# Designing a minibinder for a hemerythrin-like protein

The target is a hemerythrin-like domain-containing protein from Dysgonomonadaceae.

Target sequence: MNQNRYKLDDVDYLPFMFGIEKIDSDHRHLIGIFNRMSEKADQEESTDFIKIIDELEKYSNFHFANEETLMKKANFDEIEEHVIQHQIFRQKINDFKTSIQFGSSTLEVEIVVFLRKWLLKHIIECDAKYVSSIKEYLNREEKNNLL

Starting binder: MSEGERREYERRLRFAMEMIEILADRLGELLDRGAPKSEIHATIREGSFYAYEKAATRRILRNN

Co-folded model of the target and the binder:
């Protein structure tokens, strides 16, 4: 029997490294939070699950702000699409938190399944043009040495 | 832009969005069964093509 069928292992994480330290660090942290949620959902320990959802919400907001700032500085053409995706995610987390307060016994697994797919889609979309645009901006900043 | 051109971009957008959903599901299945890294990378690259298609076609439709 597999240990955690929703988990994203470190081996699986390596394809998601884009070579932008700040973004890669954020993604590593988000995957870590997600894996802890998967473990709690499998173990039916709901008390800690709510705390982990709050941690995910806080850190994802931090991560989205970092991404949006970098995309804006890099003049990324499709920033509006990413901002909309981030807003949809925030709303979904809020809806899940509200629903947990009403005691659905299957909701924790449903949250984990949804968040796993959202994370995989987010990783796929970040690899498109966004990463190369940010790399070009960061290279220009390093070259321009304003100090 | 003509009505026909708009319909064609809308079809391309819907197809790209559908492909992203399919490839995200496939990526999850590959990870669950411990597929080779080459299959995982190929799936991500294919998904990135459709992510680019989605962003580009949406930009075209938005500017009309």
């Amino acid at each position: 029997m597999n240990q955690n069928r929703y988990k994203l292992d470190d081996v699986d994480y390596l394809p998601f490294m884009f070579g932008i330290e700040k973004i890669d660090s954020d993604h590593r942290h988000l995957i870590g939070i997600f894996n802890r949620m998967s473990e709690k959902a499998d173990q039916e320990e709901s008390t800690d699950f709510i705390k982990i959802i709050d941690e995910l919400e806080k850190y994802s907001n931090f991560h989205f702000a970092n991404e949006e700032t970098l995309m804006k500085k890099a003049n990324f053409d499709e920033i509006e699409e990413h901002v909309i995706q981030h807003q949809i995610f925030r709303q979904k987390i809020n809806d899940f938190k509200t629903s947990i307060q009403f005691g659905s016994s299957t909701l924790e697994v449903e949250i984990v399944v949804f968040l796993r797919k959202w994370l995989l889609k987010h990783i796929i979309e970040c690899d498109a043009k966004y990463v190369s645009s940010i790399k070009e901006y960061l290279n220009r900043e390093e070259k321009n040495n304003l100090l | 832009m003509s009505e026909g051109e708009r319909r064609e971009y809308e079809r391309r957008l819907r197809f790209a969005m559908e492909m992203i959903e399919i490839l995200a599901d496939r990526l999850g299945e590959l990870l669950d069964r411990g597929a080779p890294k080459s299959e995982i990378h190929a799936t991500i690259r294919e998904g990135s093509f459709y992510a680019y298609e989605k962003a580009a076609t949406r930009r075209i439709l938005r500017n009309n």

Every structure and binding outcome here is a computed prediction, and nothing was measured.

1. How does Ala24→Gly/Ile40→Leu/Ala51→Val/Arg59→Asn compare with the starting binder, the current lead? Binder Ala24 touches target Lys117 and Lys121, Ile40 meets target Pro15, Ala51 meets target Glu125, and Arg59 pairs with target Glu78. Result: It ranks far lower, with no reliable pose. Glycine may loosen the first helix, and asparagine cannot keep the salt bridge.

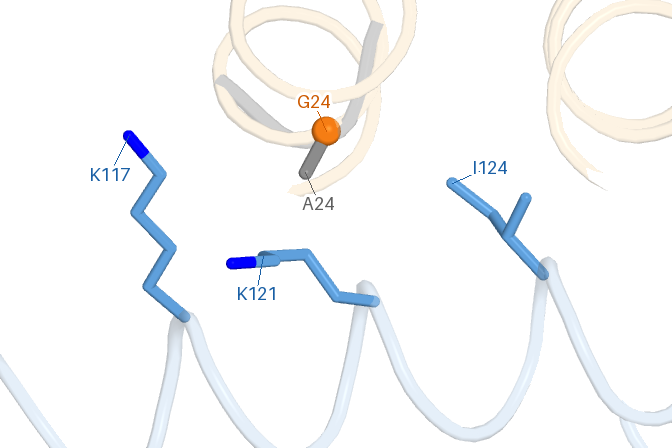
Ala24→Gly overlaid on the lead's pose near target Lys117, Lys121 and Ile124, with old side chains gray, new ones orange and target residues blue. Throughout, dashed lines are the polar contacts of just the one model drawn; only those that persist from model to model count as bonds in the text.

2. What follows from Leu31→Met/Ser48→Ala? Binder Leu31 rests against target Asp12, while Ser48 hydrogen-bonds to target Asp127 and the Ile124 backbone. Result: Predicted affinity is lower. Met31 reaches target Leu8, but Ala48 only grazes the surface and binder Tyr52 leaves target Lys129. The lost hydrogen bonds may contribute.

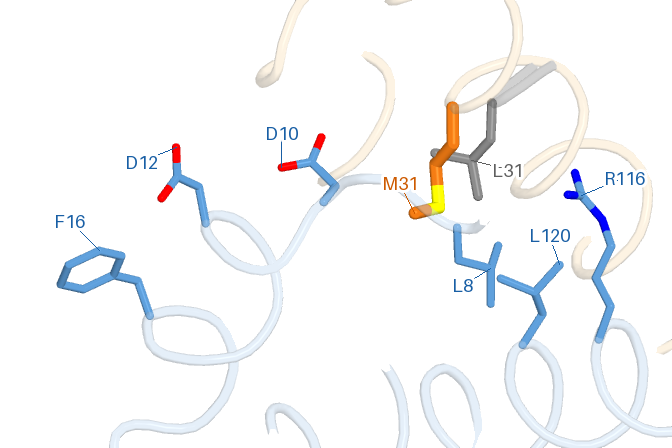
Leu31→Met near target Leu8, Asp12 and Leu120.

3. How does Glu3→Ala/Leu23→Asn/Ser48→Asp/Phe49→Tyr fare? Of these binder residues, only Ser48 has substantial contacts, with target Ile124 and Asp127. Result: The design ranks far lower and cannot be placed with confidence. Asp48 would face a like charge in target Asp127, one plausible cause.

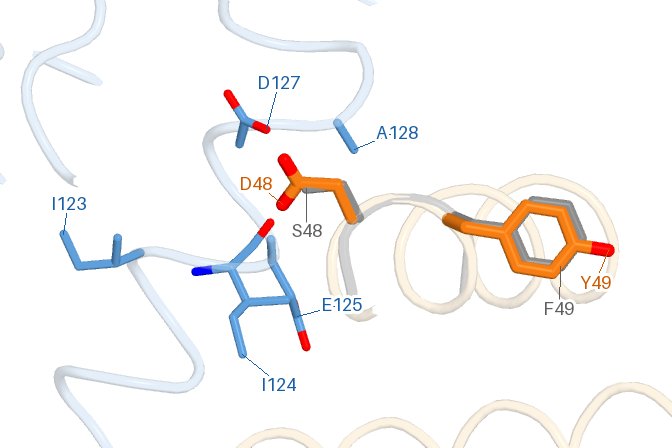
Ser48→Asp/Phe49→Tyr overlaid on the lead's pose near target Ile124 and Asp127.

4. What does Lys54→Tyr/Arg59→Phe do? Binder Lys54 forms salt bridges with target Glu81 and Glu125, and Arg59 with target Glu78. Result: Binding is predicted to be much weaker, and the pose is uncertain. Aromatic rings probably cannot replace positive charges on this acidic patch.

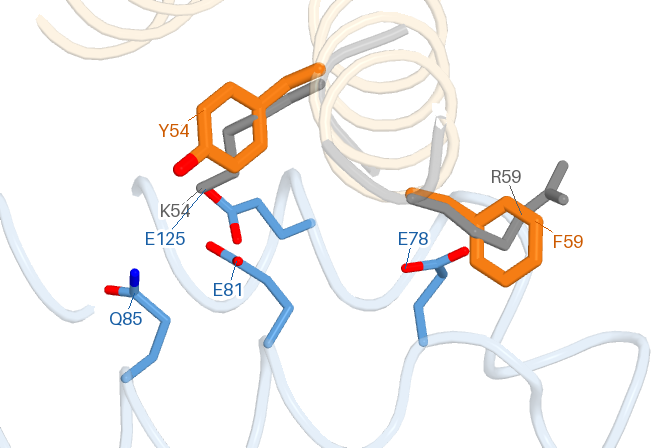
Lys54→Tyr/Arg59→Phe overlaid on the lead's pose near target Glu78, Glu81 and Glu125.

5. Where does Asp32→Glu/Arg62→Gly rank? Binder Asp32 pairs with target Arg116, and Arg62 with target Glu80. Result: It ranks lower. Glu32 keeps its salt bridge, but Gly62 has no steady contact and binder Ala24 slips off target Lys117. Losing the arginine's charge pair is a likely contributor.

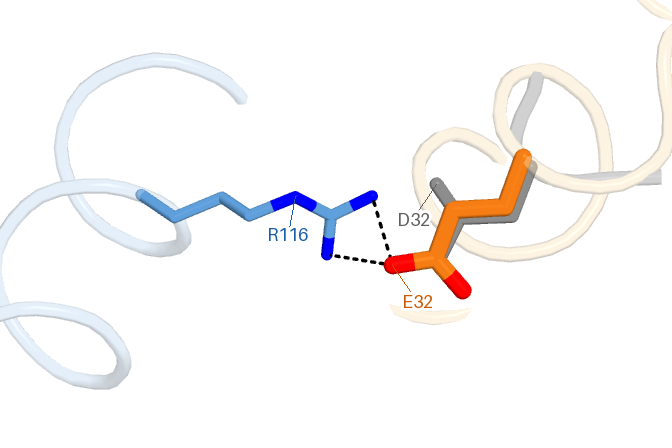
Asp32→Glu beside target Arg116, with the old binder overlaid on the new pose.

6. What is the effect of Ile44→Val/Ala51→Val/Lys54→Glu/Arg59→Glu? Binder Ile44 touches target Pro15, Phe16 and Asp127, while the other positions face target Glu78, Glu81 and Glu125. Result: Predicted affinity is far lower, without a dependable pose. The charge reversals probably turn attraction into repulsion.

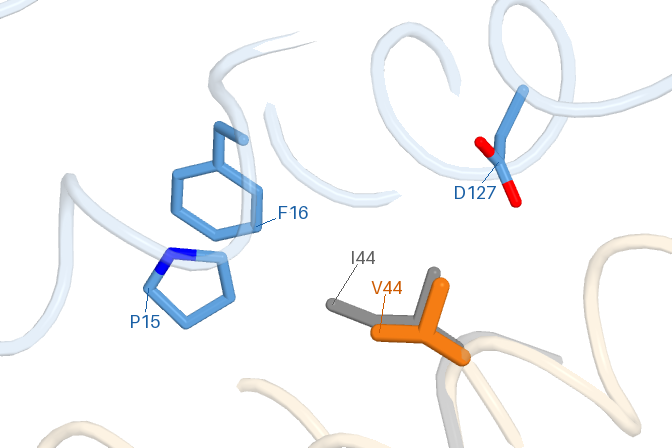
Ile44→Val overlaid on the lead's pose near target Pro15, Phe16 and Asp127.

7. How does Gly47→Ala/Ser48→Gln compare? Binder Gly47 grazes target Ile124, and Ser48 hydrogen-bonds to that residue's backbone and to target Asp127. Result: It ranks higher and becomes the current lead. The pose shifts: Ala47 settles against target Ile124 as binder Leu27 leaves it, and binder Tyr52 moves from target Lys129 to Ala128. Gln48 makes only light contact, so the serine's bonds are dispensable here. Alanine may add packing and steady the helix, though neither change is tested alone.

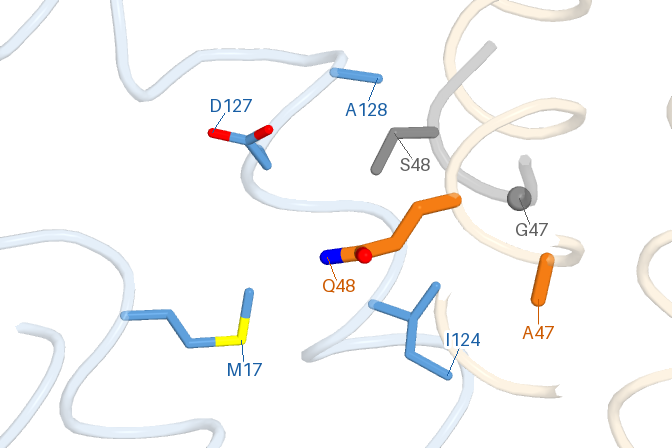
Gly47→Ala/Ser48→Gln near target Ile124, Asp127 and Ala128.

8. What happens with Glu21→Leu/Asp25→Glu/Leu27→Met/Leu31→Gln? Binder Glu21 pairs with target Lys117 and Lys121, and Asp25 with that same Lys117. Leu27 touches target Leu120, which Leu31 brushes. Result: The design is predicted to bind much more weakly, and no convincing pose emerges. Removing the acid at 21 may matter most, since leucine cannot balance the lysines.

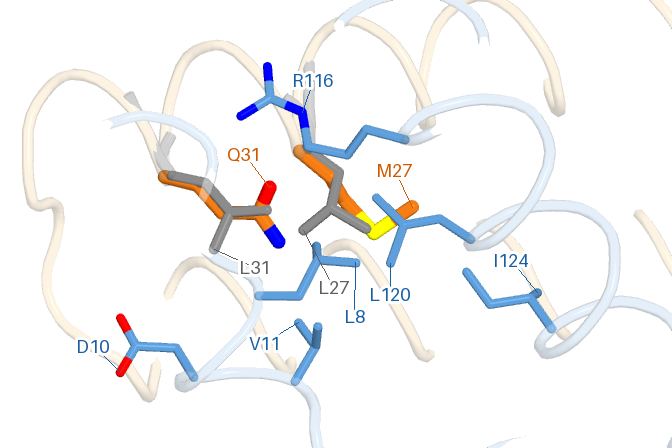
Leu27→Met/Leu31→Gln overlaid on the lead's pose near target Leu8, Arg116 and Leu120.

9. How does Leu27→Glu/Ala47→Leu/Arg58→Lys/Arg59→Ile rank? Binder Leu27 meets target Leu120, Ala47 meets target Ile124, and Arg58 pairs with target Glu81. Arg59 bonds to target Glu78 and the backbone of target Ala128 and Lys129. Result: It ranks far lower, its placement unresolved. Isoleucine cannot make the arginine's polar bonds, and Leu47 may crowd the interface.

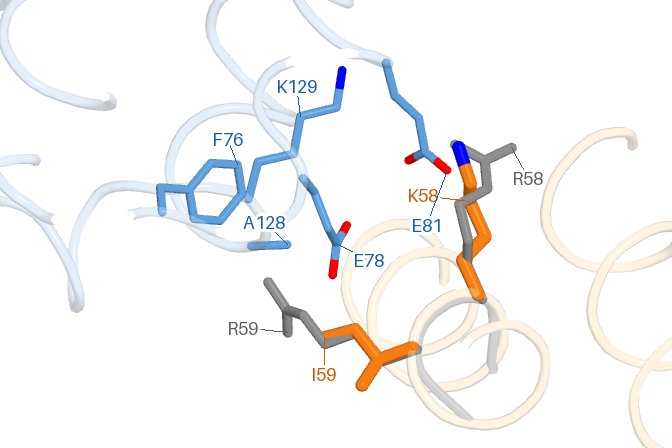
Arg58→Lys/Arg59→Ile overlaid on the lead's pose near target Glu78, Glu81 and Lys129.

10. What comes of Ala24→Glu/Asp25→Ser/Leu27→Pro/Gly28→Ala? This stretch of the binder's first helix faces target Arg116, Lys117, Leu120 and Lys121. Result: Predicted affinity is much lower, with no trustworthy pose. Proline probably disrupts the helix, and serine gives up the salt bridge to target Lys117.

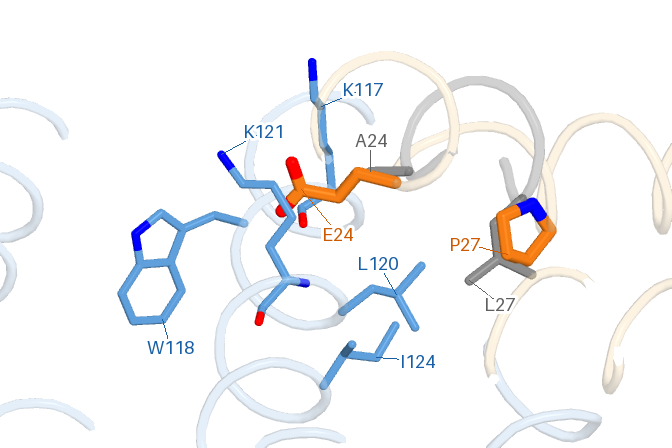
Ala24→Glu/Leu27→Pro overlaid on the lead's pose near target Lys117, Leu120 and Lys121.

11. What does Met17→Glu/Ala55→Glu do? Binder Met17 has no steady contact, and Ala55 touches target Ala128. Result: The ranking is about the same, and the current lead stays. Glu17 remains clear of the target. Glu55 touches target Ala128 and Lys129 but nears target Glu78, so added contact and repulsion may cancel.

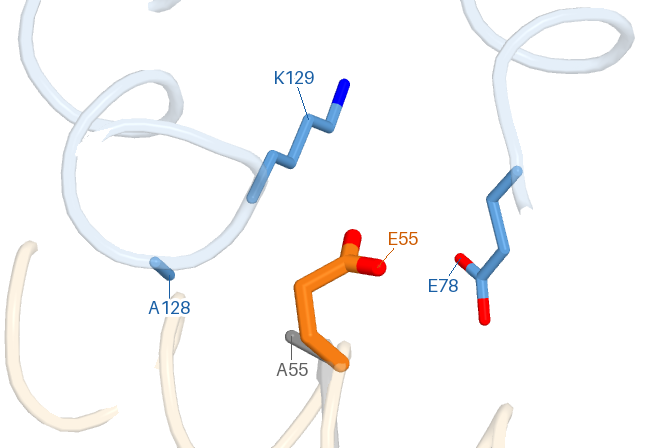
Ala55→Glu near target Glu78, Ala128 and Lys129.

12. How does Ile20→Pro/Ala47→Asn fare? Binder Ile20 skims target Lys121 and Glu125, while Ala47 lies against target Ile124. Result: The design ranks far lower and has no reliable pose. Both new residues suit helices poorly, and asparagine brings a polar group to a nonpolar contact, so either could be responsible.

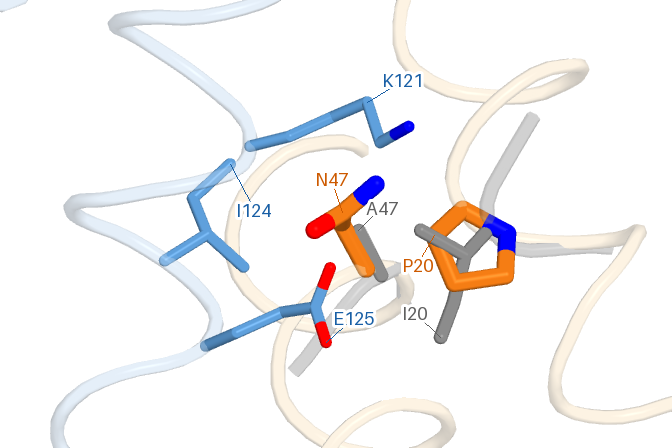
Ile20→Pro/Ala47→Asn overlaid on the lead's pose near target Lys121, Ile124 and Glu125.

13. What follows from Ile40→Lys/Ile44→Leu/Gln48→Ile/Arg58→Phe? Binder Ile40 touches target Asp10, Ile44 meets target Leu14 and Ile124, Gln48 grazes that same Ile124, and Arg58 pairs with target Glu81. Result: Much weaker binding is predicted, in an uncertain pose. Phenylalanine forfeits a salt bridge, but the other changes may matter too.

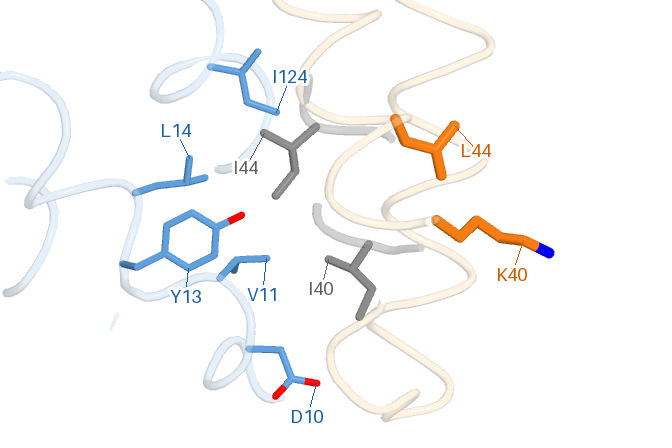
Ile40→Lys/Ile44→Leu overlaid on the lead's pose near target Asp10, Leu14 and Ile124.

14. Where does Met17→Glu/Leu23→Asn/Arg45→Phe/Ala47→Gly rank? Among these binder residues, only Ala47 has a steady contact, with target Ile124. Result: It ranks far lower, without a credible pose. Glu17 is tolerated in design 11, which points toward the other changes. Gly47 gives up a methyl contact, and Asn23 might weaken the binder's own fold.

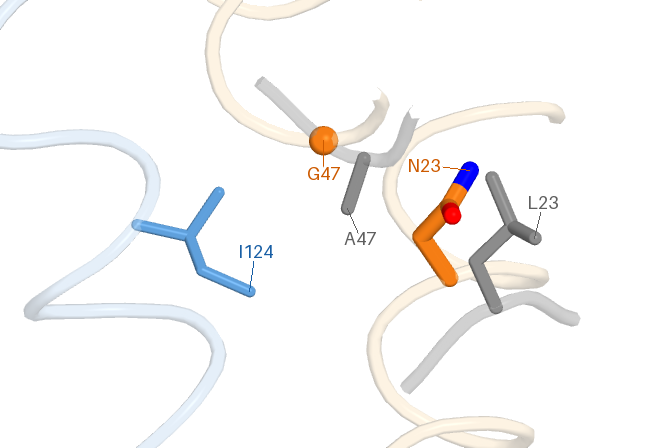
Leu23→Asn/Ala47→Gly with target Ile124.

15. What is the effect of Gln48→Leu/Ala51→Met? Binder Gln48 lightly touches target Ile124, and Ala51 sits against target Glu125. Result: Predicted affinity is far lower, and the binder cannot be placed reliably. Position 51 may lack room, which would also fit the valine in designs 1 and 6, though it never changes alone.

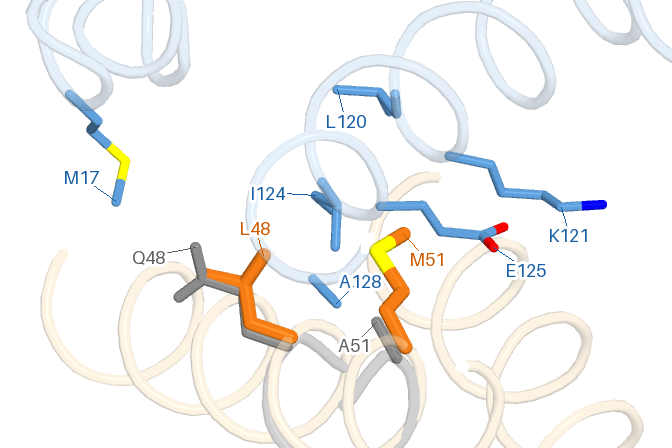
Gln48→Leu/Ala51→Met overlaid on the lead's pose near target Ile124, Glu125 and Ala128.

16. How does Glu21→Asp/Arg58→Lys compare? Binder Glu21 pairs with target Lys117 and Lys121, and Arg58 with target Glu81. Result: Predicted affinity is essentially unchanged, so neither change is kept. The salt bridges all survive, suggesting that charge matters more than exact shape at these positions.

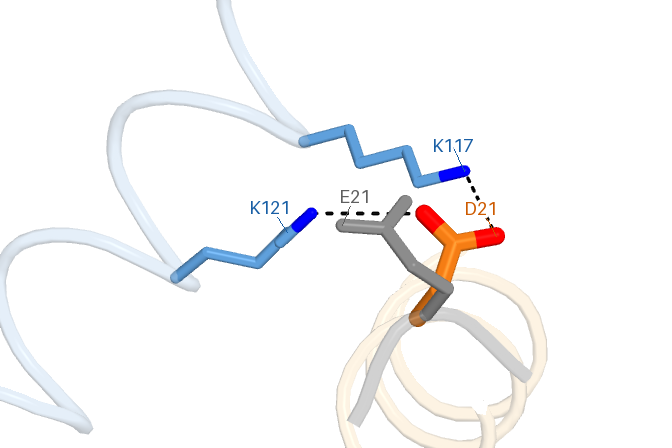
Glu21→Asp beside target Lys117 and Lys121.

17. What happens with Leu31→Phe/Arg59→Lys? Binder Leu31 brushes target Leu8, Leu120 and their neighbors, while Arg59 bonds to target Glu78 and the backbone of target Ala128 and Lys129. Result: It ranks about level with the current lead, which stays. Phe31 contacts target Leu8, Asp12 and Leu120. Lys59 only grazes target Glu78, but binder Arg62 takes up that salt bridge, so gains may offset losses.

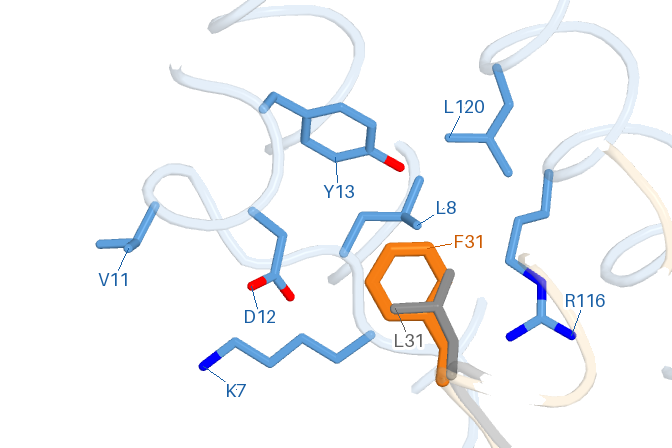
Leu31→Phe near target Leu8, Asp12 and Leu120.

18. What comes of Ala24→Leu/Arg26→Glu/Ile44→Met/Glu46→Lys? Binder Ala24 touches target Lys117 and Lys121, and Ile44 meets target Leu14 and Ile124. Binder Arg26 and Glu46 have no steady contacts. Result: The design is predicted to bind more tightly and becomes the current lead. Leu24 keeps its lysine contacts and reaches target Ile124, which binder Ala47 leaves. Met44 lies against target Phe16 and Leu120, and binder Lys37 gains salt bridges to target Asp9 and Asp12. Glu26 and Lys46 stay clear of the target. Fuller nonpolar packing and new charge pairs may explain the gain, but no single change can be credited.

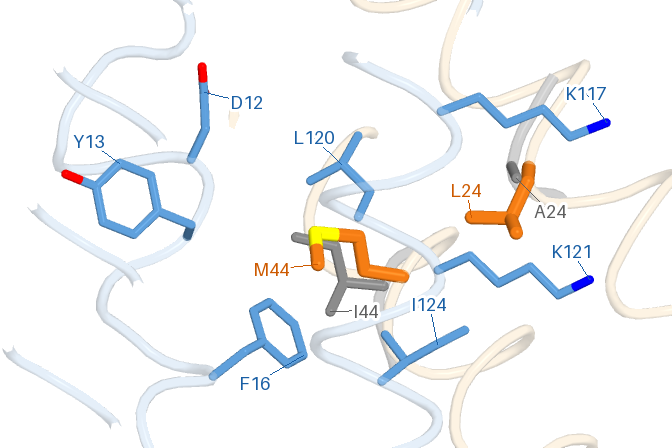
Ala24→Leu/Ile44→Met near target Phe16, Leu120, Lys121 and Ile124.

19. How does Leu27→Asp/Met44→Gln fare? Binder Leu27 touches target Leu120, and Met44 touches target Phe16 and Leu120. Result: Predicted affinity is about the same, and the current lead stays. Gln44 makes only glancing contacts, and binder Leu24 loses target Ile124. Asp27 pairs with target Arg116, which binder Gly28 and Asp32 release, and Asp32 hydrogen-bonds to target Tyr6 instead. New polar bonds may compensate for lost packing.

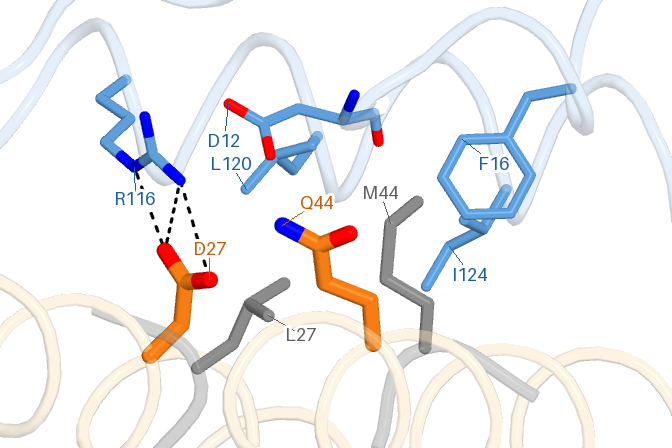
Leu27→Asp/Met44→Gln near target Phe16, Arg116 and Leu120.

The best overall is design 18, which ranks far higher than the start and has a confidently predicted interface. It carries Ala24→Leu/Arg26→Glu/Ile44→Met/Glu46→Lys/Gly47→Ala/Ser48→Gln.

Final binder: MSEGERREYERRLRFAMEMIEILLDELGELLDRGAPKSEIHATMRKAQFYAYEKAATRRILRNN

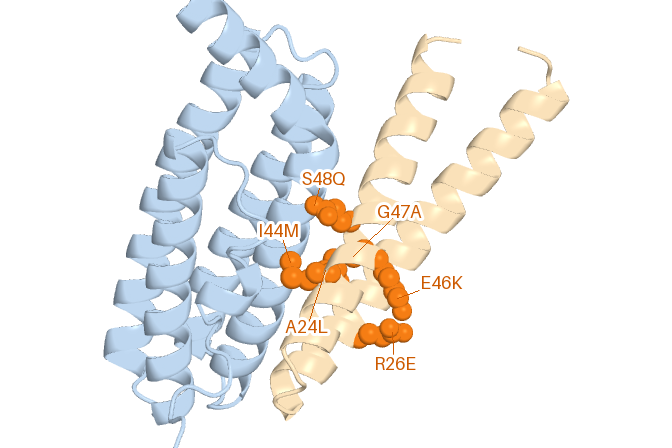
The whole final complex, with the target pale blue, the binder pale orange and side chains that differ from the start as orange spheres.

The predictions favor two intact helices with matched charges around a nonpolar center. On the binder's first helix, acids at 21, 25 and 32 meet target Lys117, Lys121 and Arg116. On the second, Lys37 meets target Asp9 and Asp12, while positive residues at 54, 58 and 59 meet target Glu125, Glu81, Asp77 and Glu78, supported by binder Arg62. Swaps that keep the charge appear tolerable at 21, 58 and 59.

In the center, binder Leu24, Leu27 and Met44 cover target Phe16, Leu120 and Ile124, although Asp27 with Gln44 ranks similarly. Binder Gln48 and Tyr52 hydrogen-bond to target Asp127 in the final model, and alanine is the favored residue at binder positions 47 and 51.

The predictions disfavor proline within the helices, larger side chains at 47 or 51, and removing or reversing the positive charges that face the target's acidic patch. These cautions come from combined changes, so each position's share remains an inference.